# Reading mutations in an antibody Fv against a MarR regulator

The target is a MarR family transcriptional regulator from Deinococcus: MSVLTTRADRVAALLSQHPTQAFTATELSTTLGDLTPDQCRVAADLLVDAGRAERRLSTRAEVRRRSSEYLLPQVQA

The starting antibody Fv is: VH: QVQLQQSGAELVKPGASVKLSCTPSGFTLIYHSNQWVKQRPEQGLEWIGRIFPAFNDIKYDPKFQGKATITADTSSNTAYLQLSSLTSEDTAVYYCASVKSYYDEGRAFNYWGQGTTVTVSS VL: DIEMTQSPSSLGVSVGEKVTMSCKSSQNLFYGNSNKNYLAWYQQKPGQSPKLLIYWGSNRYSGVPDRFTGTGSGTDFTLTISSVKAEDLAVYYCQQNSPTSWTFGAGTKLELK

Predicted complex (target, then binder):
Amino acid sequence: MSVLTTRADRVAALLSQHPTQAFTATELSTTLGDLTPDQCRVAADLLVDAGRAERRLSTRAEVRRRSSEYLLPQVQA
Amino acid sequence: QVQLQQSGAELVKPGASVKLSCTPSGFTLIYHSNQWVKQRPEQGLEWIGRIFPAFNDIKYDPKFQGKATITADTSSNTAYLQLSSLTSEDTAVYYCASVKSYYDEGRAFNYWGQGTTVTVSS
Amino acid sequence: DIEMTQSPSSLGVSVGEKVTMSCKSSQNLFYGNSNKNYLAWYQQKPGQSPKLLIYWGSNRYSGVPDRFTGTGSGTDFTLTISSVKAEDLAVYYCQQNSPTSWTFGAGTKLELK
Repeated sequence: MSVLTTRADRVAALLSQHPTQAFTATELSTTLGDLTPDQCRVAADLLVDAGRAERRLSTRAEVRRRSSEYLLPQVQA
Repeated sequence: QVQLQQSGAELVKPGASVKLSCTPSGFTLIYHSNQWVKQRPEQGLEWIGRIFPAFNDIKYDPKFQGKATITADTSSNTAYLQLSSLTSEDTAVYYCASVKSYYDEGRAFNYWGQGTTVTVSS
Repeated sequence: DIEMTQSPSSLGVSVGEKVTMSCKSSQNLFYGNSNKNYLAWYQQKPGQSPKLLIYWGSNRYSGVPDRFTGTGSGTDFTLTISSVKAEDLAVYYCQQNSPTSWTFGAGTKLELK
């Protein structure tokens, strides 16, 4: 198991604990505590490429413009 | 240049199994979704399934459960499709395809192999 | 399971004519969190592998001529060729590619008169 896939699984577990919340890479980093924002971004992007997460541009006022945020894949309503 | 090189044509007997291969050049398989598609003569495209090797994450269309087995060997950078208990219904061209990036190109199949013809005859 | 229905099954046209073909999904392909339609179109010329034309319902893939236009949202999608060329003889497939699965339509065969 690679370091990247281990980090990705940790991000996925965090997203699963907050199923309606989206996280920027910085928020993932702050919450996990031991990964940099760049490490979280790379790990989260792997989840997106695998279909285990989604990425979107944030519209939240407290998030920097053009920041990506990550969340669980949406199940069709 | 990205290419998906597929193994050569197969002529096989009913009841046998066959294992087809797909080897990308220009990218490593481990972090990409590798897809398999069936096309019977003069028929449409049918999605068989896919593997995301980094997580050993494998999904199949229900119609191919028990018929198809998808694997990958990351050390040889090769994905495989095994078809079991072959019948005349399995005579088809089998394509491998790749999804380069979910967010950039919408989970679409950007790259396609040349196809492998499997002919099942007695 | 998501079913994809394409119509017509075949279509005869002359060079220079405008062509439209339909693709309908049994489920909504528009996802609000991503703000995207998970629908692609492929072209398969005789004896060739399929080629990607359109992704996210309306985005042309690199190298695809601008005479190809994807429109629609949700469950109803259309591929339009504004002025058909002889080289457009092919079968056109739509594909849903929502986060959990992939499903092709049965195809629309374009024949030149």

Numbering runs sequentially along each chain. Binder residues carry VH or VL, and unmarked residues belong to the target. All structures and binding effects here are computed, not measured.

At the start, VH Tyr31, VH Phe52 and VH Phe55 cover a helical patch that includes Leu4, Thr5, Ala8, Leu46, Asp49 and Ala50. CDR-H3 reaches Val48 and Arg55, while CDR-L1 meets the target's tail around Gln74 and Gln76. Each variant is compared with its parent, the best design so far.

## VH alanine 54 to leucine, tyrosine 102 to serine and arginine 107 to lysine

Is this variant predicted to bind more strongly? No, it appears weaker, and the parent stays.

In the parent's CDR-H3, VH Tyr102 rests against Val48 and VH Arg107 grazes Gly51, while VH Ala54 in CDR-H2 grazes Thr5. The variant cannot be placed reliably. Losing a ring beside a hydrophobic valine may hurt, but the mutations' effects cannot be separated.

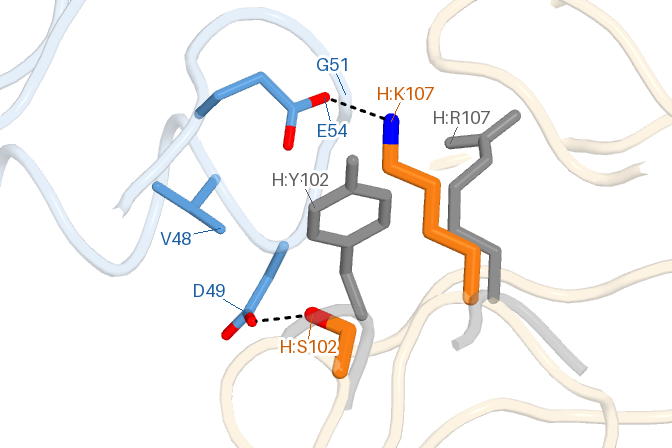
VH tyrosine 102 to serine and arginine 107 to lysine are shown, old side chains gray and new orange, with target Val48, Asp49, Gly51 and Glu54 in blue. Only one of the repeated predictions is pictured each time, with dashes for its possible hydrogen bonds; some don't hold up in repeat predictions, and the text doesn't count them.

## VH phenylalanine 109 to lysine

Should lysine here make binding worse? No, predicted binding is far better, and this becomes the parent.

Neither side chain at this CDR-H3 position holds a target contact. The changes appear in CDR-L1, where VL Phe30 gains packing and a backbone hydrogen bond with Gln76 while some neighboring contacts lapse. An indirect effect on loop shape is plausible, but unproven.

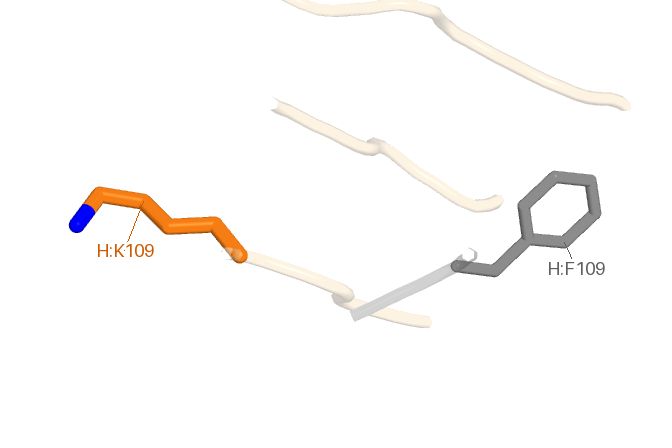
VH phenylalanine 109 to lysine is shown with the old binder laid onto the new pose.

## VH proline 53 to alanine

True or false: alanine here strengthens binding. False; predicted binding is essentially unchanged, and proline stays.

Neither residue steadily touches the target, and CDR-H2 seems able to manage without proline's rigidity.

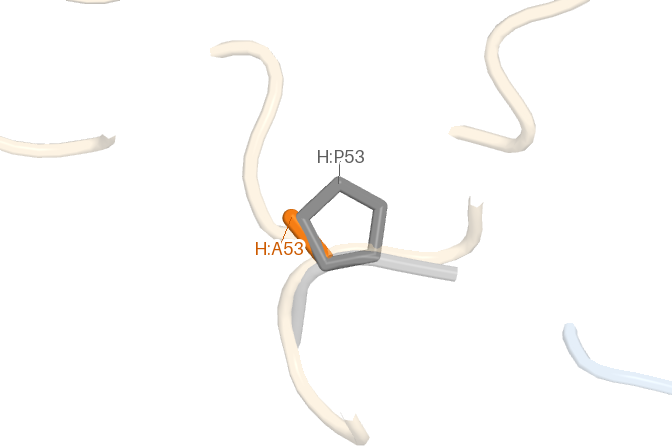
The close-up shows VH proline 53 to alanine.

## VH tyrosine 103 to phenylalanine

Is the phenylalanine variant predicted to bind more tightly? No, it appears comparable and is not kept.

This CDR-H3 ring still lies against Arg55 and now also meets Asp45, while CDR-L1 trades hydrogen bonds from Gln76 to Gln74. The hydroxyl seems dispensable in this parent.

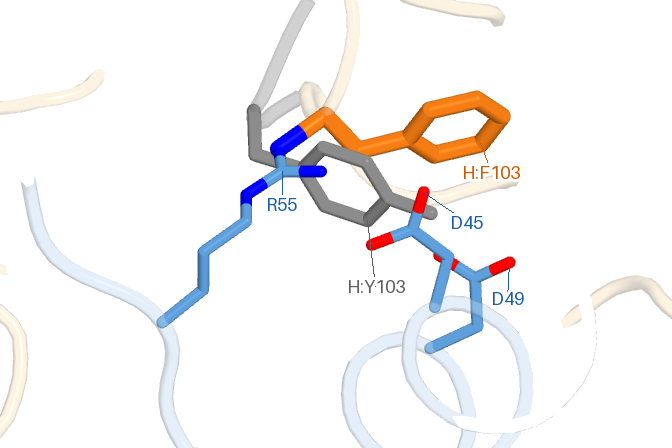
VH tyrosine 103 to phenylalanine appears with Asp45, Asp49 and Arg55, the old binder laid onto the new pose.

## VH phenylalanine 55 to tyrosine and aspartate 104 to tryptophan; VL tyrosine 31 to arginine

Should this variant bind worse than its parent? No, it is expected to bind about equally, and the parent stays.

In CDR-H2, VH Tyr55 gains a hydrogen bond to Asp9 but gives up Ala8, Leu46 and Leu47. In CDR-H3, VH Trp104 loses the aspartate's salt bridge to Arg55. In CDR-L1, VL Arg31 replaces aromatic packing with a salt bridge to Glu54 and a hydrogen bond to Gln74's backbone. Gains and losses may cancel.

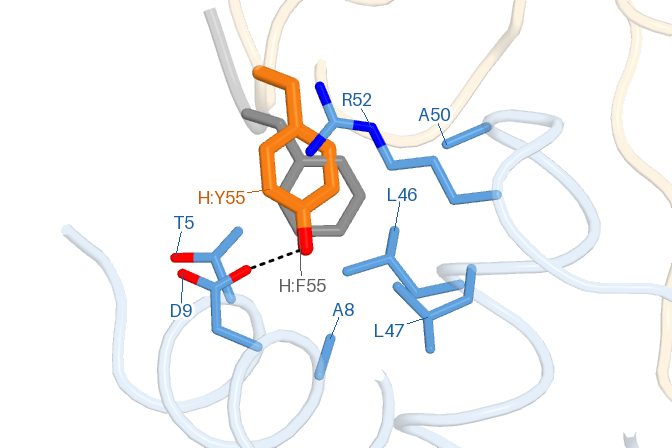
VH phenylalanine 55 to tyrosine appears with Thr5, Ala8, Asp9, Leu46, Leu47, Ala50 and Arg52.

## VH aspartate 57 to alanine

True or false: this alanine improves binding. False; predicted binding is far weaker, so aspartate stays.

VH Asp57 in CDR-H2 only brushes Arg52, and alanine makes no lasting contact. CDR-L1 also loses bonds to Gln76, but that happens in harmless variants too. The contacts hardly explain so large a loss, though the negative charge may attract Arg52 or steady the loop.

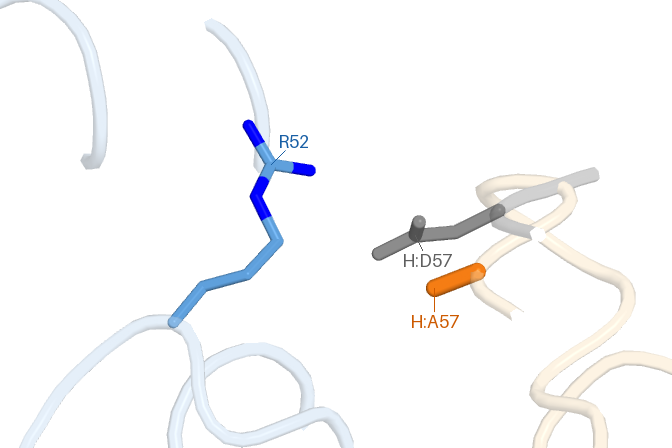
VH aspartate 57 to alanine appears beside Arg52.

## VH phenylalanine 52 to tryptophan and phenylalanine 55 to aspartate; VL glycine 32 to leucine

Is this variant predicted to bind more strongly? No, it appears far weaker and is discarded.

Both parental CDR-H2 rings cover Leu46 and Ala50, and VL Gly32 in CDR-L1 shares a backbone hydrogen bond with Gln74. No dependable pose emerges for the variant. Burying a charge in a hydrophobic patch could be costly, as could added bulk at the other positions.

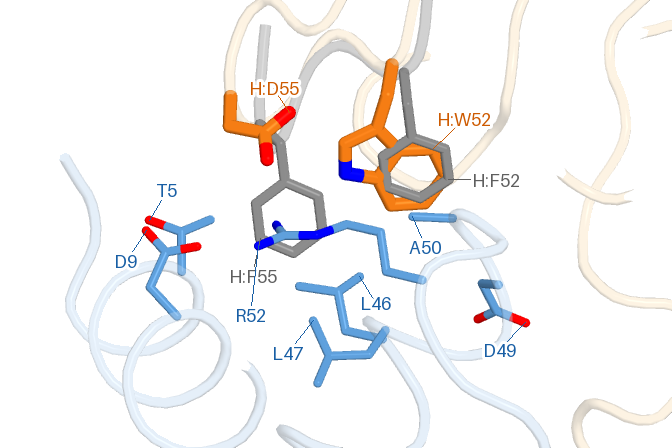
VH phenylalanine 55 to aspartate and phenylalanine 52 to tryptophan are laid onto the parent's pose near Leu46, Asp49, Ala50 and Arg52.

## VL asparagine 28 to serine

Should serine here weaken binding? No, the prediction is about the same, and the parent stays.

VL Asn28 in CDR-L1 touches Val75 and hydrogen-bonds to Gln76's backbone, whereas the shorter serine scarcely reaches Gln76. These tail contacts seem to contribute little.

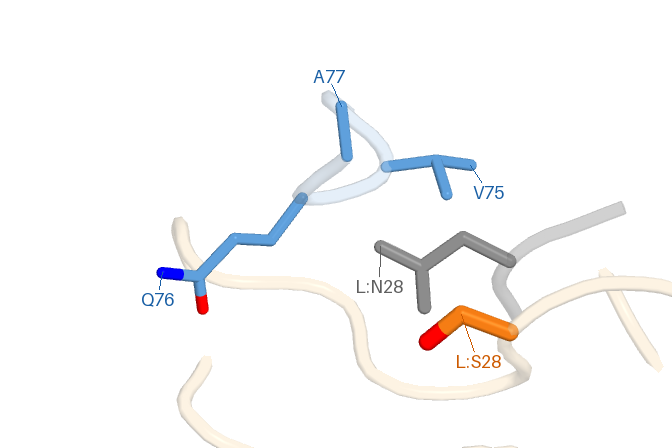
VL asparagine 28 to serine appears with Val75, Gln76 and Ala77.

## VH phenylalanine 52 to tryptophan; VL tyrosine 31 to phenylalanine and glycine 32 to leucine

True or false: these mutations strengthen binding. False; computed binding is far weaker, and none is kept.

In the parent, VH Phe52 covers Leu46, Asp49 and Ala50, VL Tyr31 lies against Glu54 and the tail, and VL Gly32 bonds to Gln74. The variant's placement is uncertain. Both variants combining VH Trp52 with VL Leu32 fare badly, which suggests crowding without showing which residue is responsible.

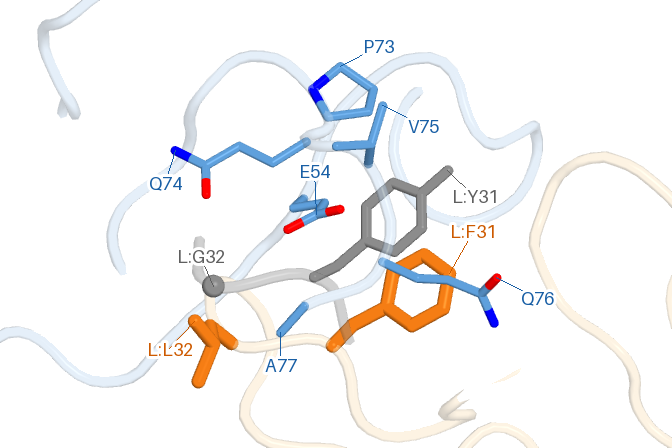
VL tyrosine 31 to phenylalanine and glycine 32 to leucine appear with Glu54 and Pro73 through Ala77.

## VH phenylalanine 55 to glutamine

Is the glutamine variant predicted to bind better? No, it appears far weaker, and phenylalanine stays.

The ring nestles among Thr5, Ala8, Leu46, Leu47, Ala50 and Arg52, and without it the model finds no convincing pose. A flexible amide probably cannot cover this largely nonpolar surface. That fits the earlier mixed variants, where tyrosine is tolerated and aspartate accompanies a large loss.

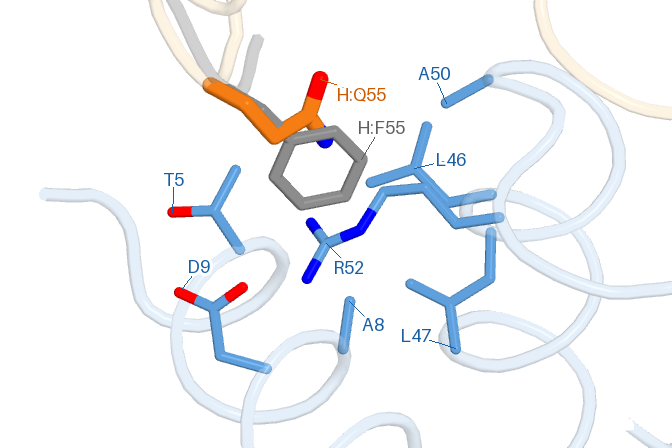
VH phenylalanine 55 to glutamine is laid onto the parent's pose near Thr5, Ala8, Leu46, Leu47, Ala50 and Arg52.

## VH tyrosine 31 to lysine; VL asparagine 28 to methionine and asparagine 33 to threonine

Should this variant bind worse than the parent? Yes, it is predicted to, and it is dropped.

VH Lys31 in CDR-H1 still meets Leu4 and Leu46, though without a flat ring. In CDR-L1, VL Met28 touches Gln76 without the old hydrogen bond, and VL Thr33 bonds to Glu54 instead of Leu72's backbone and leaves Leu71. Any of these changes might contribute.

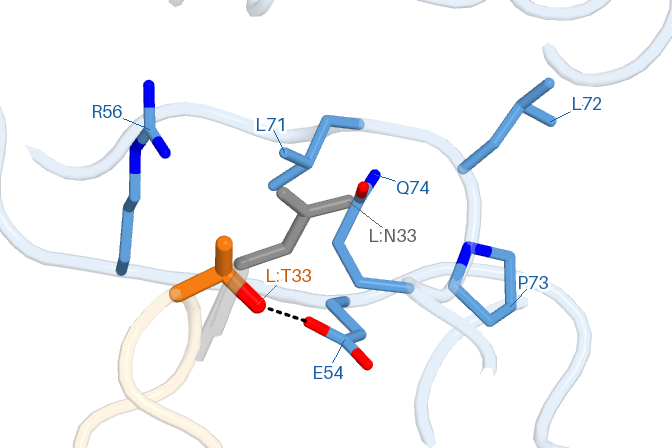
VL asparagine 33 to threonine appears with Glu54, Arg56 and Leu71 through Gln74.

## VH histidine 32 to arginine

True or false: arginine here strengthens binding. True, predicted binding improves, and this becomes the parent.

Neither residue at this CDR-H1 position steadily contacts the target. CDR-L1 gains contacts with Gln74 and loses others with Gln76, but these distant shifts do not clearly explain the benefit.

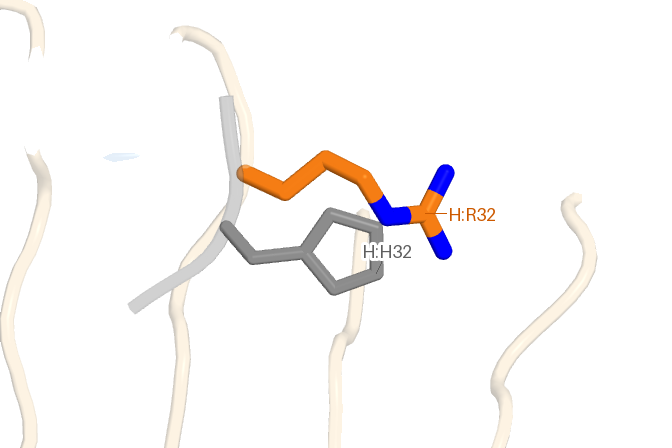
The close-up shows VH histidine 32 to arginine.

## VH alanine 54 to proline

Is the proline variant predicted to bind more strongly? No, it appears weaker, and alanine stays.

Alanine only skims Thr5, whereas proline presses against Leu46. Despite other added contacts, VH Tyr31 loses Leu4, VH Ser101 its backbone bond to Asp49, and VH Tyr103 its packing against Arg55. Proline may constrain CDR-H2 and disturb the wider fit.

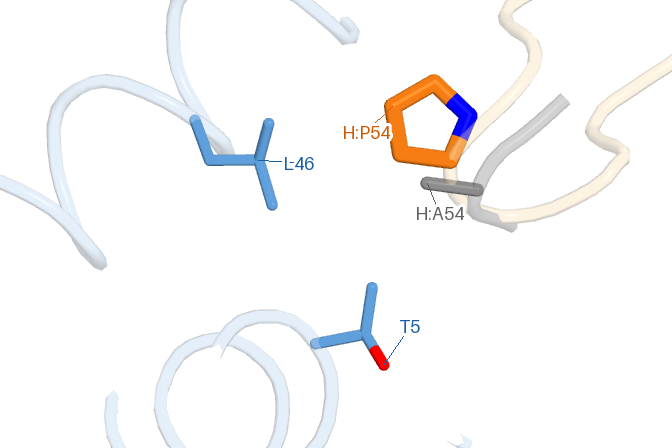
VH alanine 54 to proline appears with Thr5 and Leu46.

## VH tyrosine 103 to glycine; VL asparagine 33 to glutamine and serine 98 to threonine

Should these mutations weaken binding? Yes, modelled binding is worse, and the parent stays.

Glycine removes the ring lying against Val48 and Arg55. VL Gln33 retains Leu71 and bonds to Arg56 but loses Glu54 and Leu72, and VL Thr98 in CDR-L3 loses a faint touch on Gln76. Since phenylalanine is tolerated at VH 103, the missing ring is a plausible cause, though not an isolated one.

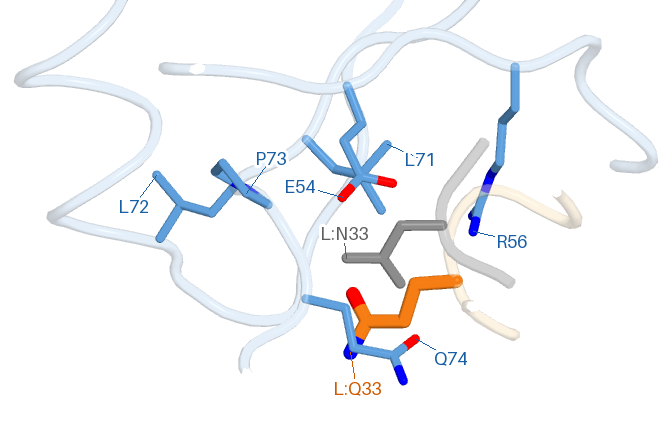
VL asparagine 33 to glutamine appears with Glu54, Arg56 and Leu71 through Gln74.

## VH glutamate 105 to tyrosine and alanine 108 to isoleucine; VL phenylalanine 30 to leucine

True or false: this combination strengthens binding. True, computed binding improves, and all three mutations are carried forward.

Neither CDR-H3 position holds a target contact before or after, and VL Leu30 in CDR-L1 loses a marginal one with Gln74. Nearby, VH Tyr103 gains packing against Asp45 and Asp49 and a hydrogen bond to Asp49, while VH Lys100 and VH Ser101 lose some contact with Asp49. CDR-H3 may settle differently, but no single mutation can take the credit.

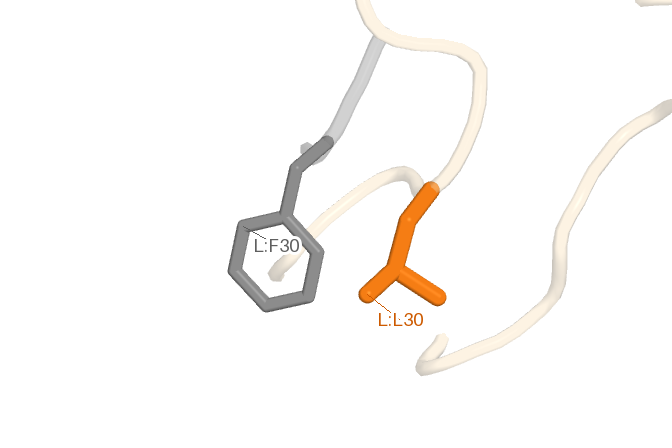
The close-up shows VL phenylalanine 30 to leucine.

## VH tyrosine 31 to serine and lysine 100 to leucine; VL serine 34 to alanine

Is this variant predicted to bind more tightly? No, it appears far weaker and is discarded.

VH Ser31 loses the tyrosine's hydrogen bond to Ser2 and its packing against Leu4 and Leu46. VH Leu100 in CDR-H3 cannot form lysine's salt bridge to Asp49, and VL Ala34 in CDR-L1 loses a backbone bond with Arg55. The pose shifts, perhaps because several anchors go at once.

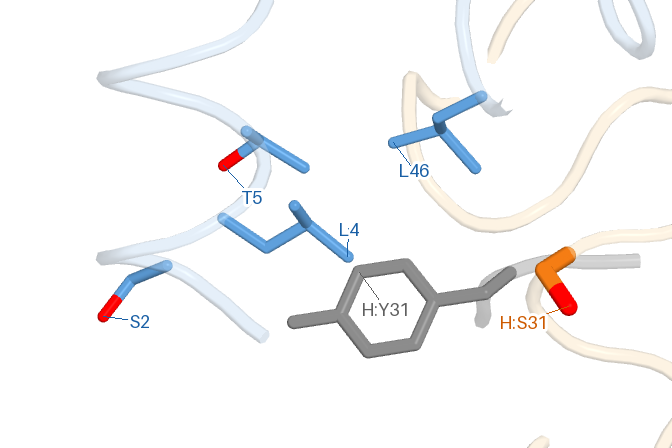
VH tyrosine 31 to serine appears with Ser2, Leu4, Thr5 and Leu46.

## VH phenylalanine 52 to leucine

Should the leucine variant bind worse? Yes, the prediction is far worse, and phenylalanine stays.

Leucine still touches Leu46, Asp49 and Ala50, and CDR-H3 even gains contacts. However, VH Arg50 loses its hydrogen bond to the target's Ala50 backbone, and VH Phe55 loses Leu47 and Arg52. The phenyl ring's shape may position its CDR-H2 neighbors.

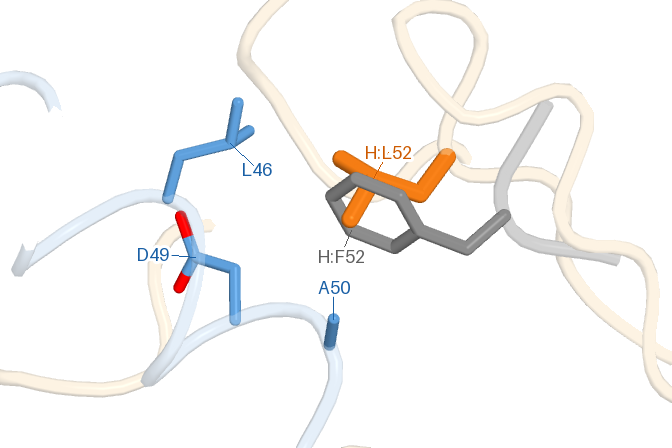
VH phenylalanine 52 to leucine appears with Leu46, Asp49 and Ala50.

## The resulting design and what the predictions favor

The best design overall is: VH: QVQLQQSGAELVKPGASVKLSCTPSGFTLIYRSNQWVKQRPEQGLEWIGRIFPAFNDIKYDPKFQGKATITADTSSNTAYLQLSSLTSEDTAVYYCASVKSYYDYGRIKNYWGQGTTVTVSS VL: DIEMTQSPSSLGVSVGEKVTMSCKSSQNLLYGNSNKNYLAWYQQKPGQSPKLLIYWGSNRYSGVPDRFTGTGSGTDFTLTISSVKAEDLAVYYCQQNSPTSWTFGAGTKLELK

It carries VH histidine 32 to arginine, glutamate 105 to tyrosine, alanine 108 to isoleucine and phenylalanine 109 to lysine, plus VL phenylalanine 30 to leucine. Its interface is modelled confidently, and it is predicted to bind far better than the start.

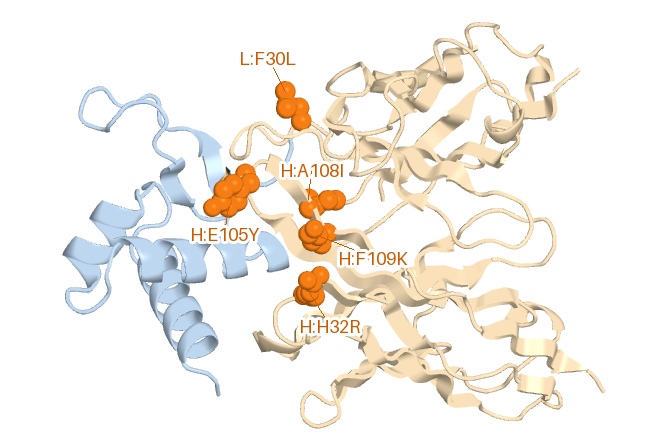
The final complex shows the target in pale blue, the binder in pale orange and the mutated side chains as orange spheres.

The predictions favor aromatic cover over the hydrophobic patch around Leu46 and Ala50. The clearest needs are phenylalanine at VH 52 and an aromatic ring at VH 55, supported by alanine at VH 54 and aspartate at VH 57. Combined mutations suggest, less firmly, keeping rings at VH 31 and VH 103.

Around that patch, the modelled interface pairs opposite charges, VH Lys100 with Asp49 and VH Asp104 with Arg55, while small polar VL Asn33 and VL Ser34 hydrogen-bond along the strand from Glu54 to Arg56. Contacts with Gln76 appear expendable.

The predictions disfavor nonaromatic polar residues at VH 55, leucine at VH 52, proline at VH 54, and added bulk at VH 52 and VL 32 together. Every improvement comes from positions without steady target contacts, so the favored approach is to preserve the aromatic core and vary the loop residues around it.